User: The target is a ubiquitin-like protease family profile domain-containing protein from Linum.

Target sequence: MFKRKDGTFLLKRESVQSIDIRCEITSDVIDWYGDVMNRNEAKKGKFKRWFFDSSLAGDCQLDIDSGNPVLSPDDYYDKVDLDITNKEWAKNLSFTECNLWFFPYCDNKHYIMICVNIKAERFKVLDSLRHKDFKEYYKPMAERVVKYAINYMKTQFAEKTVKWERFTWFNLEKVTQPDDKSCGMYIIRWMRHWEGKYNSALTKDWKRIDLINEERECLMLDIILDEENLERERIMKEATKYCNMKNKRKDLKERR

Starting minibinder sequence: MSDDERILELYFERHPEKRAEYEEAKAKAEGPEGDVDAFVAFLISLENEMDNEEFRAIVKAAR

The two are predicted to dock like this:
């Protein structure tokens, strides 16, 4: 079980285990990693990308029985404000200064990434599977997420002069993942590599499951070695002890 | 015709030399999967390289 120093986040053992090769990673893994990415953006002075918690997109869902939004706009705005203000590292920072905004959407069937690109005046749905429900569910879902974010900007940051009417949707419709279990890892890959342009990781290397498996290992390390992880020091101490034991055994063999 | 296909056609109308490059890439790829790979590669190249104002104009015209 992983806890952060600020007491605001918990990863259960099952969530950590979901990073394993044959597993579907959980949304709380994505949210932990999004916070790692946010802190990295702030530390390096790059501060070009902001990664929202997946619950914000999840709260844009419609109630199945009523067809009404699960949350009111006011409740949604309060949740955005709490998510931002609970992050000590973000005290003097605003997502409104970032060029790229990332809204991971995670449901029990499939994960997508919704991206706003301010400079390009573009909205994207980054969907590694192009789920069969895309037109009827995931595309409308992404449009609602963006609508809520725009309304939040217009009400809470009215002094910002973003020309939202100029923005266009562009979704690359034919890029697909090679399997049905890796959609969460493709979300992680978008978070790592999407800076407003495609690169080899997002193109020619897209179908390479061996790279996805390596990326799962890197993801685990990024979470374990996160400076905010309370278990980091204990795990590092245990890993060092194990390496010292292996080196001692290797030295004894070589003398013979 | 899908939106992506209309976008690519409008791109080729503006940049006829790119159409020849695309058809050559398709011919080398051979087979249905190769055609999809060539199509995707050109859309990626278009989005990466095109001026944002031109890209917006093409996308709006395709819809």
């Amino acid at each position: 079980m992983f806890k952060r120093k600020d007491g605001t986040f918990l990863l259960k053992r099952e969530s950590v285990q979901s990073i394993d090769i044959r597993c579907e990673i959980t949304s709380d893994v994505i949210d932990w990693y999004g916070d790692v990415m946010n802190r990295n953006e702030a530390k390096k002075g790059k501060f070009k990308r902001w990664f929202f918690d997946s619950s914000l997109a999840g709260d844009c869902q419609l109630d199945i029985d009523s067809g009404n939004p699960v949350l009111s706009p006011d409740d949604y705005y309060d949740k955005v404000d709490l998510d931002i203000t609970n992050k000590e590292w973000a005290k003097n920072l605003s997502f409104t200064e970032c060029n790229l905004w990332f809204f991971p959407y995670c449901d029990n069937k499939h994960y997508i990434m919704i991206c706003v690109n301010i400079k390009a005046e573009r909205f994207k749905v980054l969907d590694s599977l192009r789920h069969k429900d895309f037109k009827e569910y995931y595309k409308p879902m992404a449009e609602r997420v963006v609508k809520y974010a725009i309304n939040y900007m217009k009400t809470q940051f009215a002094e910002k002069t973003v020309k939202w009417e100029r923005f266009t949707w562009f979704n690359l419709e034919k890029v697909t993942q090679p399997d049905d279990k890796s959609c969460g890892m493709y979300i992680i890959r978008w978070m790592r590599h999407w800076e407003g342009k495609y690169n080899s990781a997002l193109t020619k290397d897209w179908k390479r499951i061996d790279l996805i498996n390596e990326e799962r290992e890197c993801l685990m390390l990024d979470i374990i070695l996160d400076e905010e992880n309370l278990e980091r020091e204990r795990i590092m101490k245990e890993a060092t002890k194990y390496c010292n034991m292996k080196n001692k055994r290797k030295d004894l063999k070589e003398r013979r | 015709m899908s939106d992506d296909e209309r976008i690519l056609e409008l791109y080729f109308e503006r940049h006829p030399e790119k159409r020849a490059e695309y058809e050559e890439a398709k011919a080398k790829a051979e087979g249905p999967e190769g055609d999809v790979d060539a199509f995707v590669a050109f859309l990626i190249s278009l989005e990466n390289e095109m001026d944002n104002e031109e890209f917006r104009a093409i996308v709006k015209a395709a819809r």

Everything said here about structures and binding comes from computational prediction rather than measurement.

What happens when the starting binder, our template, takes E47Y and R56N?

Expert: Predicted affinity falls sharply. In the template, E47 on helix 3 forms salt bridges with target R122 and K124 and rests against F170, while R56 on helix 4 pairs with target E121. Neutral replacements cannot keep these charge pairs, which may explain why the mutant has no reliable pose.

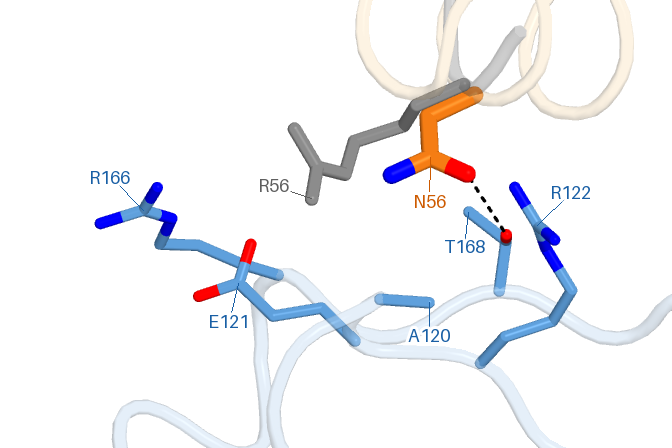
R56N near target E121, R166 and T168, with the old side chain gray, the new one orange and target residues blue. Here and below, any dashes link polar atoms that lie close in one sampled model; some don't hold up in repeat predictions, and the text doesn't count them.

User: What about L43M with V59E?

Expert: This mutant comes out far behind in the prediction. L43 on helix 3 packs against target L172, which methionine only grazes. Position 59 on helix 4 makes little contact as either valine or glutamate. The binder shifts, and E47 loses its salt bridge to target R122. Either mutation could be responsible.

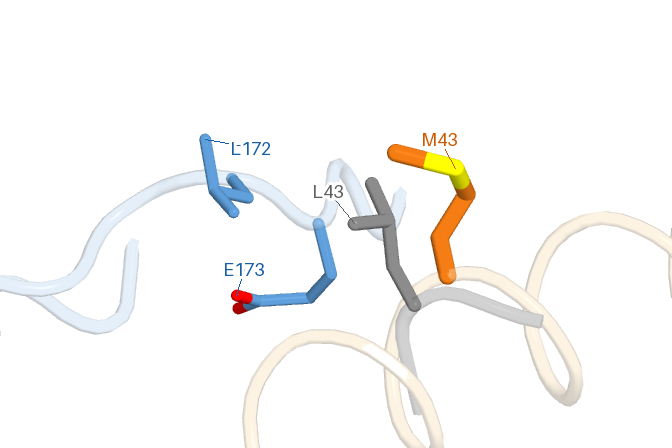
L43M beside target L172 and E173.

User: How do F39L and N48R fare together?

Expert: The modelled interaction gets weaker. On helix 3, F39 lies against target K174, and N48 hydrogen-bonds with target K197 and the Y198 backbone. Neither replacement holds a lasting contact, and the binder moves. A short amide may suit that backbone better than a long arginine.

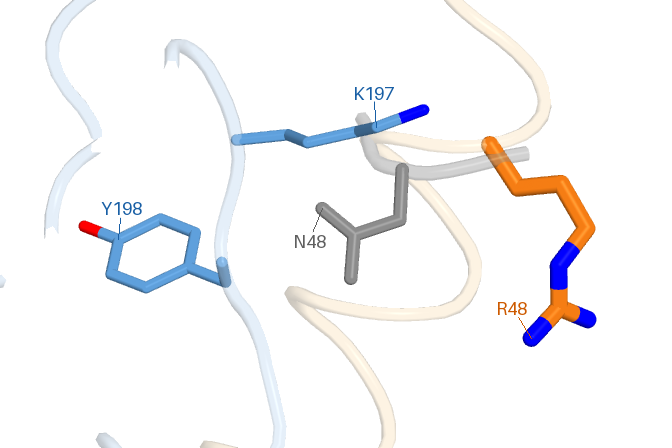
N48R with target K197 and Y198.

User: And D37E alone?

Expert: The prediction is essentially unchanged, so the template stays. D37 on helix 3 forms a salt bridge with target K207, whereas the longer glutamate finds no stable partner. That bridge appears dispensable.

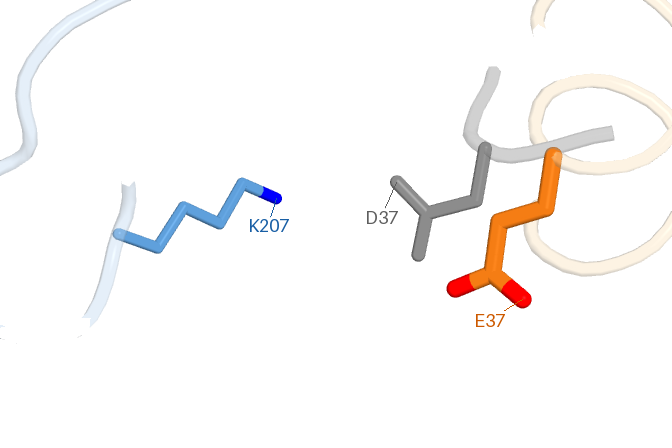
D37E and target K207.

User: What do S2N and E47Q do?

Expert: They bring a large predicted loss, with no dependable pose. S2, at the binder's N-terminus, only brushes target E173. Glutamine keeps roughly the shape of E47 but removes the charge facing target R122 and K124, making it the likelier cause, though S2N is not ruled out.

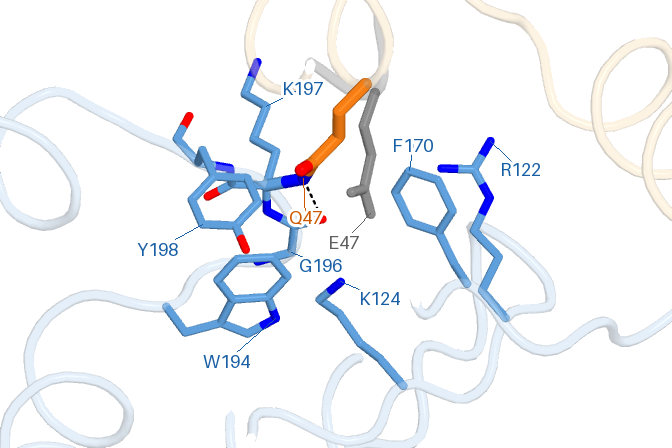
E47Q among target R122, K124, F170 and Y198.

User: Suppose E47V is paired with N52S.

Expert: The mutant is far inferior by the score and cannot be placed with confidence. Valine is short and nonpolar, a poor match for the basic target residues around position 47. Serine also replaces N52 on helix 4, which touches target A120 and hydrogen-bonds to R122.

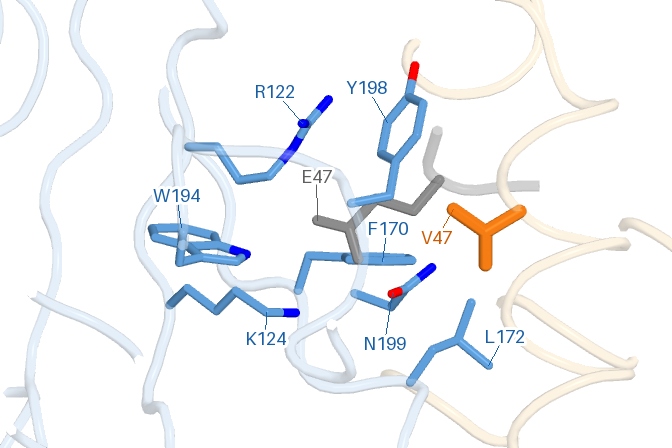
E47V with target R122, K124, F170 and Y198.

User: What is the effect of I7V?

Expert: Predicted affinity holds about level, and the template is kept. On helix 1, valine packs against target F170 as isoleucine does, so a slightly smaller hydrophobic group seems sufficient. The bridge from binder D37 to target K207 disappears, again at no evident cost.

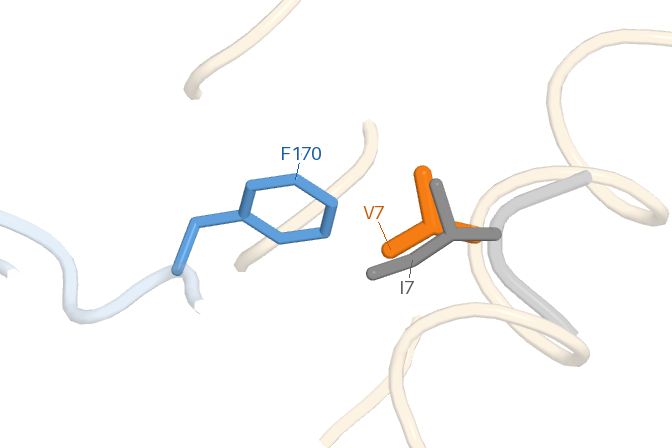
I7V next to target F170.

User: How about E47V with F55M?

Expert: The modelled interaction gets much weaker, and no convincing pose emerges. Besides removing the E47 salt bridges, this pair takes away the helix 4 ring that rests on target R122 and F170. Other mutants lacking E47 fare similarly, so this says little about methionine at 55.

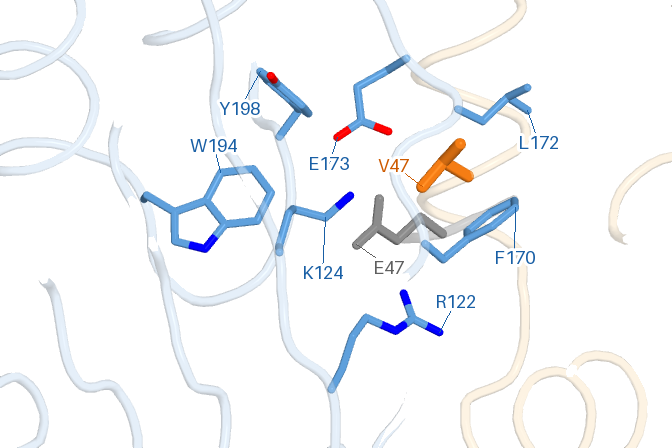
E47V amid target R122, K124, F170 and L172.

User: What does F39E do?

Expert: It comes out about even in the prediction and is not adopted. Phenylalanine packs against target K174, while glutamate hardly reaches it despite the opposite charge. Binder D37 and I44 pick up contacts with target W206 and E173, respectively. The ring seems unnecessary, which points toward N48R in the earlier F39L pair.

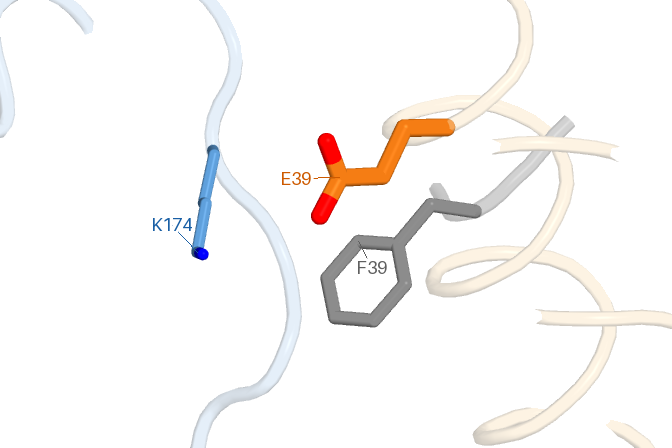
F39E beside target K174.

User: And D4L together with L43R?

Expert: Predicted affinity falls. D4 on helix 1 hydrogen-bonds to the target E173 backbone, which a leucine side chain cannot do, and L4 settles against L172 instead. At 43, arginine leaves target L172 for E173. The binder shifts and loses the bridge from E47 to target R122, much as with the L43M pair, hinting that leucine at 43 helps seat it.

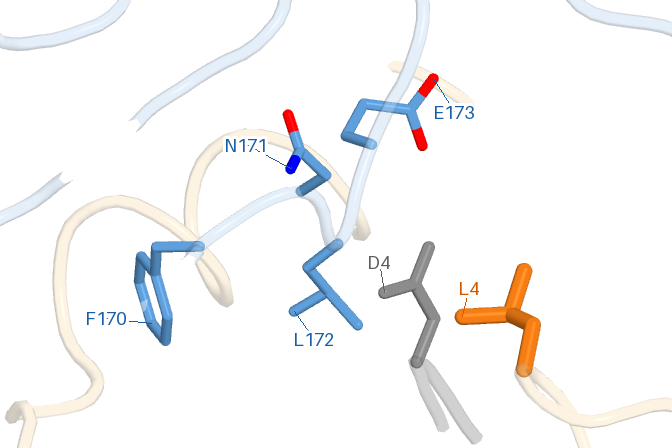
D4L near target F170, N171, L172 and E173.

User: What happens with V36W?

Expert: There is no real predicted change, so the template stands. V36 on helix 3 skims target K174, whereas tryptophan packs against E173. Binder D37 loses its bridge to target K207, and N52 its hydrogen bond to R122. The bulk is tolerated without apparent benefit.

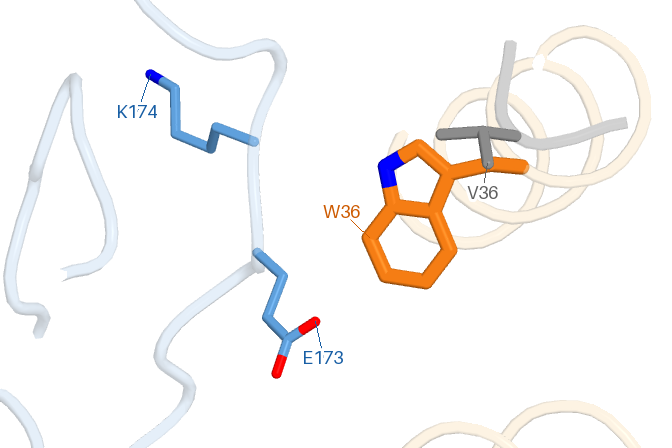
V36W with target E173 and K174.

User: How does S2A with V40I compare?

Expert: It is inferior by the score. The A2 backbone gains a hydrogen bond to target K139, and position 40 on helix 3 moves from target K174 to V175 and T203. The binder slides, and N48 loses its backbone bond to target K197. The larger isoleucine may push the helix aside, but neither mutation is tested alone.

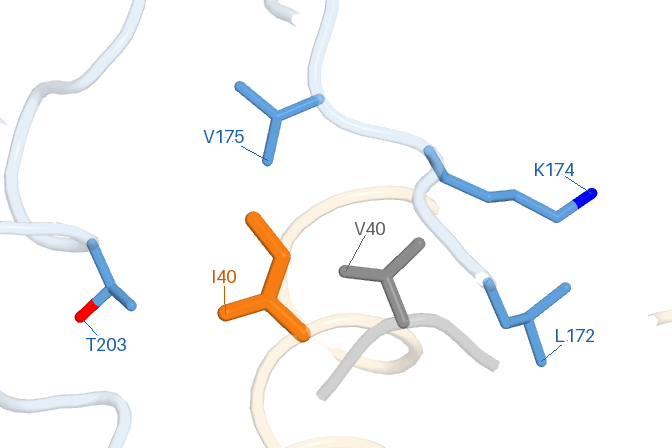
V40I among target L172, K174, V175 and T203.

User: What about N52D and V59L?

Expert: This is a predicted gain, and the mutant becomes the template. V59 scarcely meets target T168 and W169, but leucine packs against R122, T168 and F170. D52 gives up asparagine's hydrogen bond to target R122 and its packing on A120. Elsewhere, binder D3 gains a salt bridge with target K139. Leucine's longer hydrophobic reach is a plausible explanation, although the pair shares the credit.

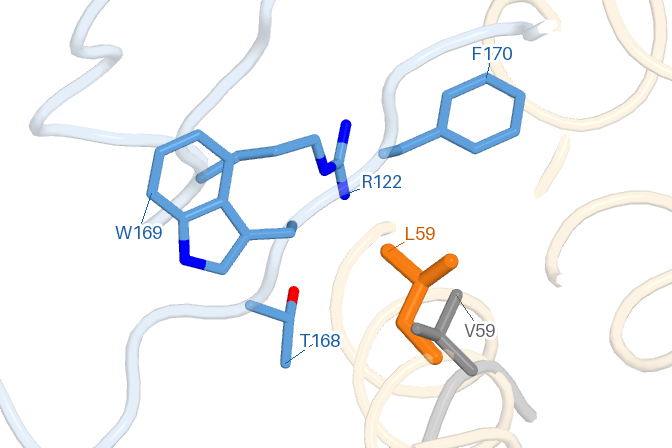
V59L with target R122, T168, W169 and F170.

User: On that template, what do I7Y and I44L do?

Expert: Predicted affinity falls steeply, leaving no trustworthy pose. I7 sits against target F170, and I44 on helix 3 nestles among target L172, Y198 and T203. Tyrosine adds bulk and a hydroxyl, while leucine branches differently from isoleucine. Either might disturb a close fit.

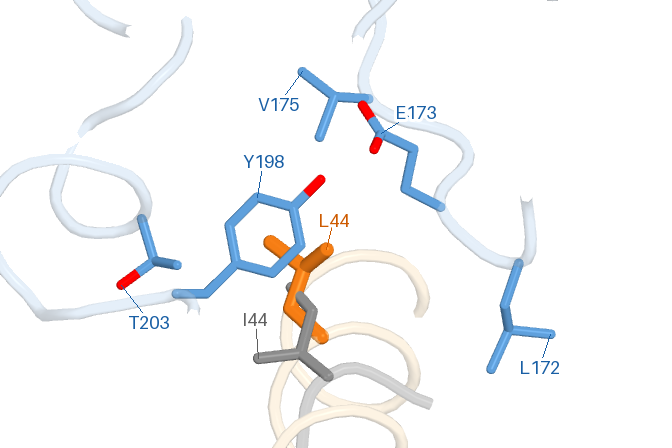
I44L near target L172, Y198 and T203.

User: And S2L with E33I?

Expert: The mutant comes out behind in the prediction. E33, in the loop before helix 3, forms a salt bridge with target K207, and isoleucine keeps no consistent contact. Position 2 remains marginal, brushing target T168 instead of E173. The pose changes and binder D3 loses target K139, so lost charge pairing may contribute.

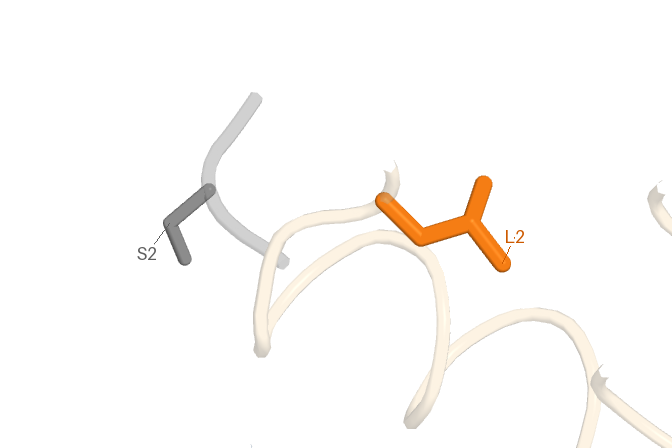
S2L with the old binder laid onto the new pose, and no target residue near enough to draw.

User: What comes of E47A plus L59Q?

Expert: The modelled interaction gets far weaker, and the binder's placement becomes uncertain. In this template, E47 hydrogen-bonds to target Y198 as well as bridging R122 and K124, and alanine can do neither. Glutamine also puts a polar group where L59 packs against target F170. Both could matter.

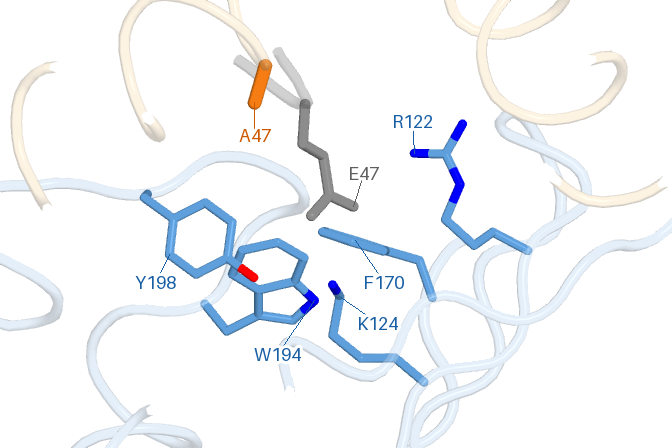
E47A laid onto the template's pose, with target R122, K124, F170, W194 and Y198.

User: How do D3L and I44V fare?

Expert: They give a predicted loss. On helix 1, leucine gives up the D3 salt bridge with target K139 and finds no regular partner. The smaller V44 keeps target Y198 but no longer reaches L172 or T203. Both the charge pair and the fuller packing may be useful.

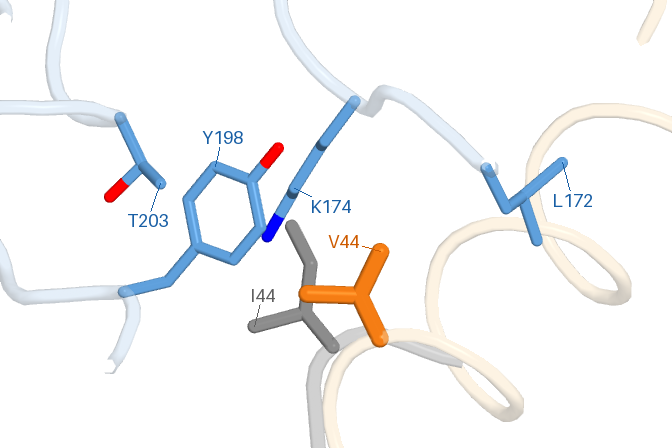
I44V with target L172, K174, Y198 and T203.

User: What does V36Q do?

Expert: Predicted affinity rises, and this mutant becomes the template. V36 packs against target K174, whereas glutamine hydrogen-bonds to the E173 backbone. Binder S2, D3 and D4 also gain hydrogen bonds to E173, though some packing is lost, including I44 against target T203. Tryptophan here made no difference on the earlier template, suggesting that a well-placed hydrogen bond counts for more than bulk.

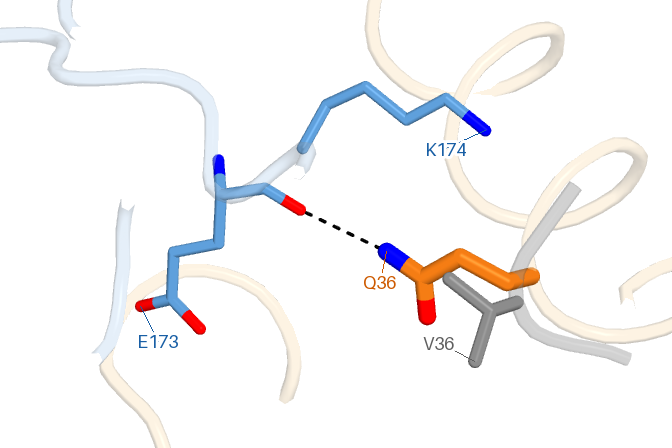
V36Q beside target E173 and K174.

User: Which design is best overall?

Expert: The one carrying V36Q, N52D and V59L. It is far superior to the start by the score, and its interface is predicted with confidence.

Final sequence: MSDDERILELYFERHPEKRAEYEEAKAKAEGPEGDQDAFVAFLISLENEMDDEEFRAILKAAR

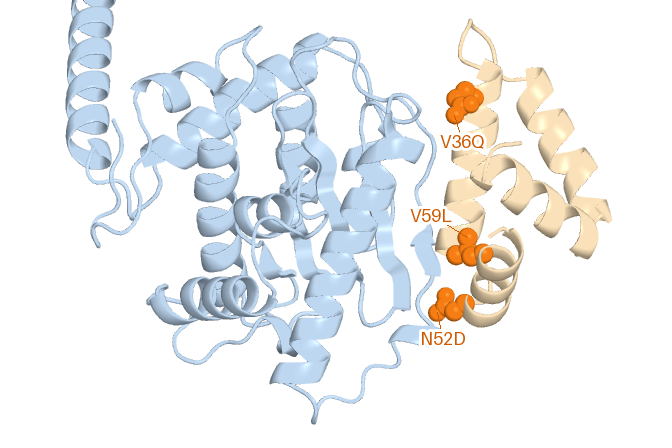
The final complex, with the target pale blue, the binder pale orange and side chains that differ from the start as orange spheres.

User: What does this target want from a binder?

Expert: The predictions most consistently favor glutamate at binder position 47, facing target R122 and K124. Every mutant that replaces it loses a reliable pose, although each carries a second mutation.

Around it, they favor hydrophobic side chains: isoleucine or valine at 7, F55 and L59 against target F170, and V40, L43 and I44 against target L172, with I44 also reaching Y198 and W206.

At the edges, the favored design is polar. Binder Q36 and residues 2 to 4 hydrogen-bond with target E173, and N48 with K197 and Y198. Binder D3, E33, E53 and R56 pair with target K139, K207, R166 and E121, respectively. Positions 37 and 39 appear more forgiving.

The predictions argue against neutralizing E47 and, more tentatively because the evidence comes from paired mutations, against reshaping 40, 43 or 44, putting arginine at 48, placing a polar side chain at 59, or swapping the acids at 3, 4 and 33 for hydrophobic residues.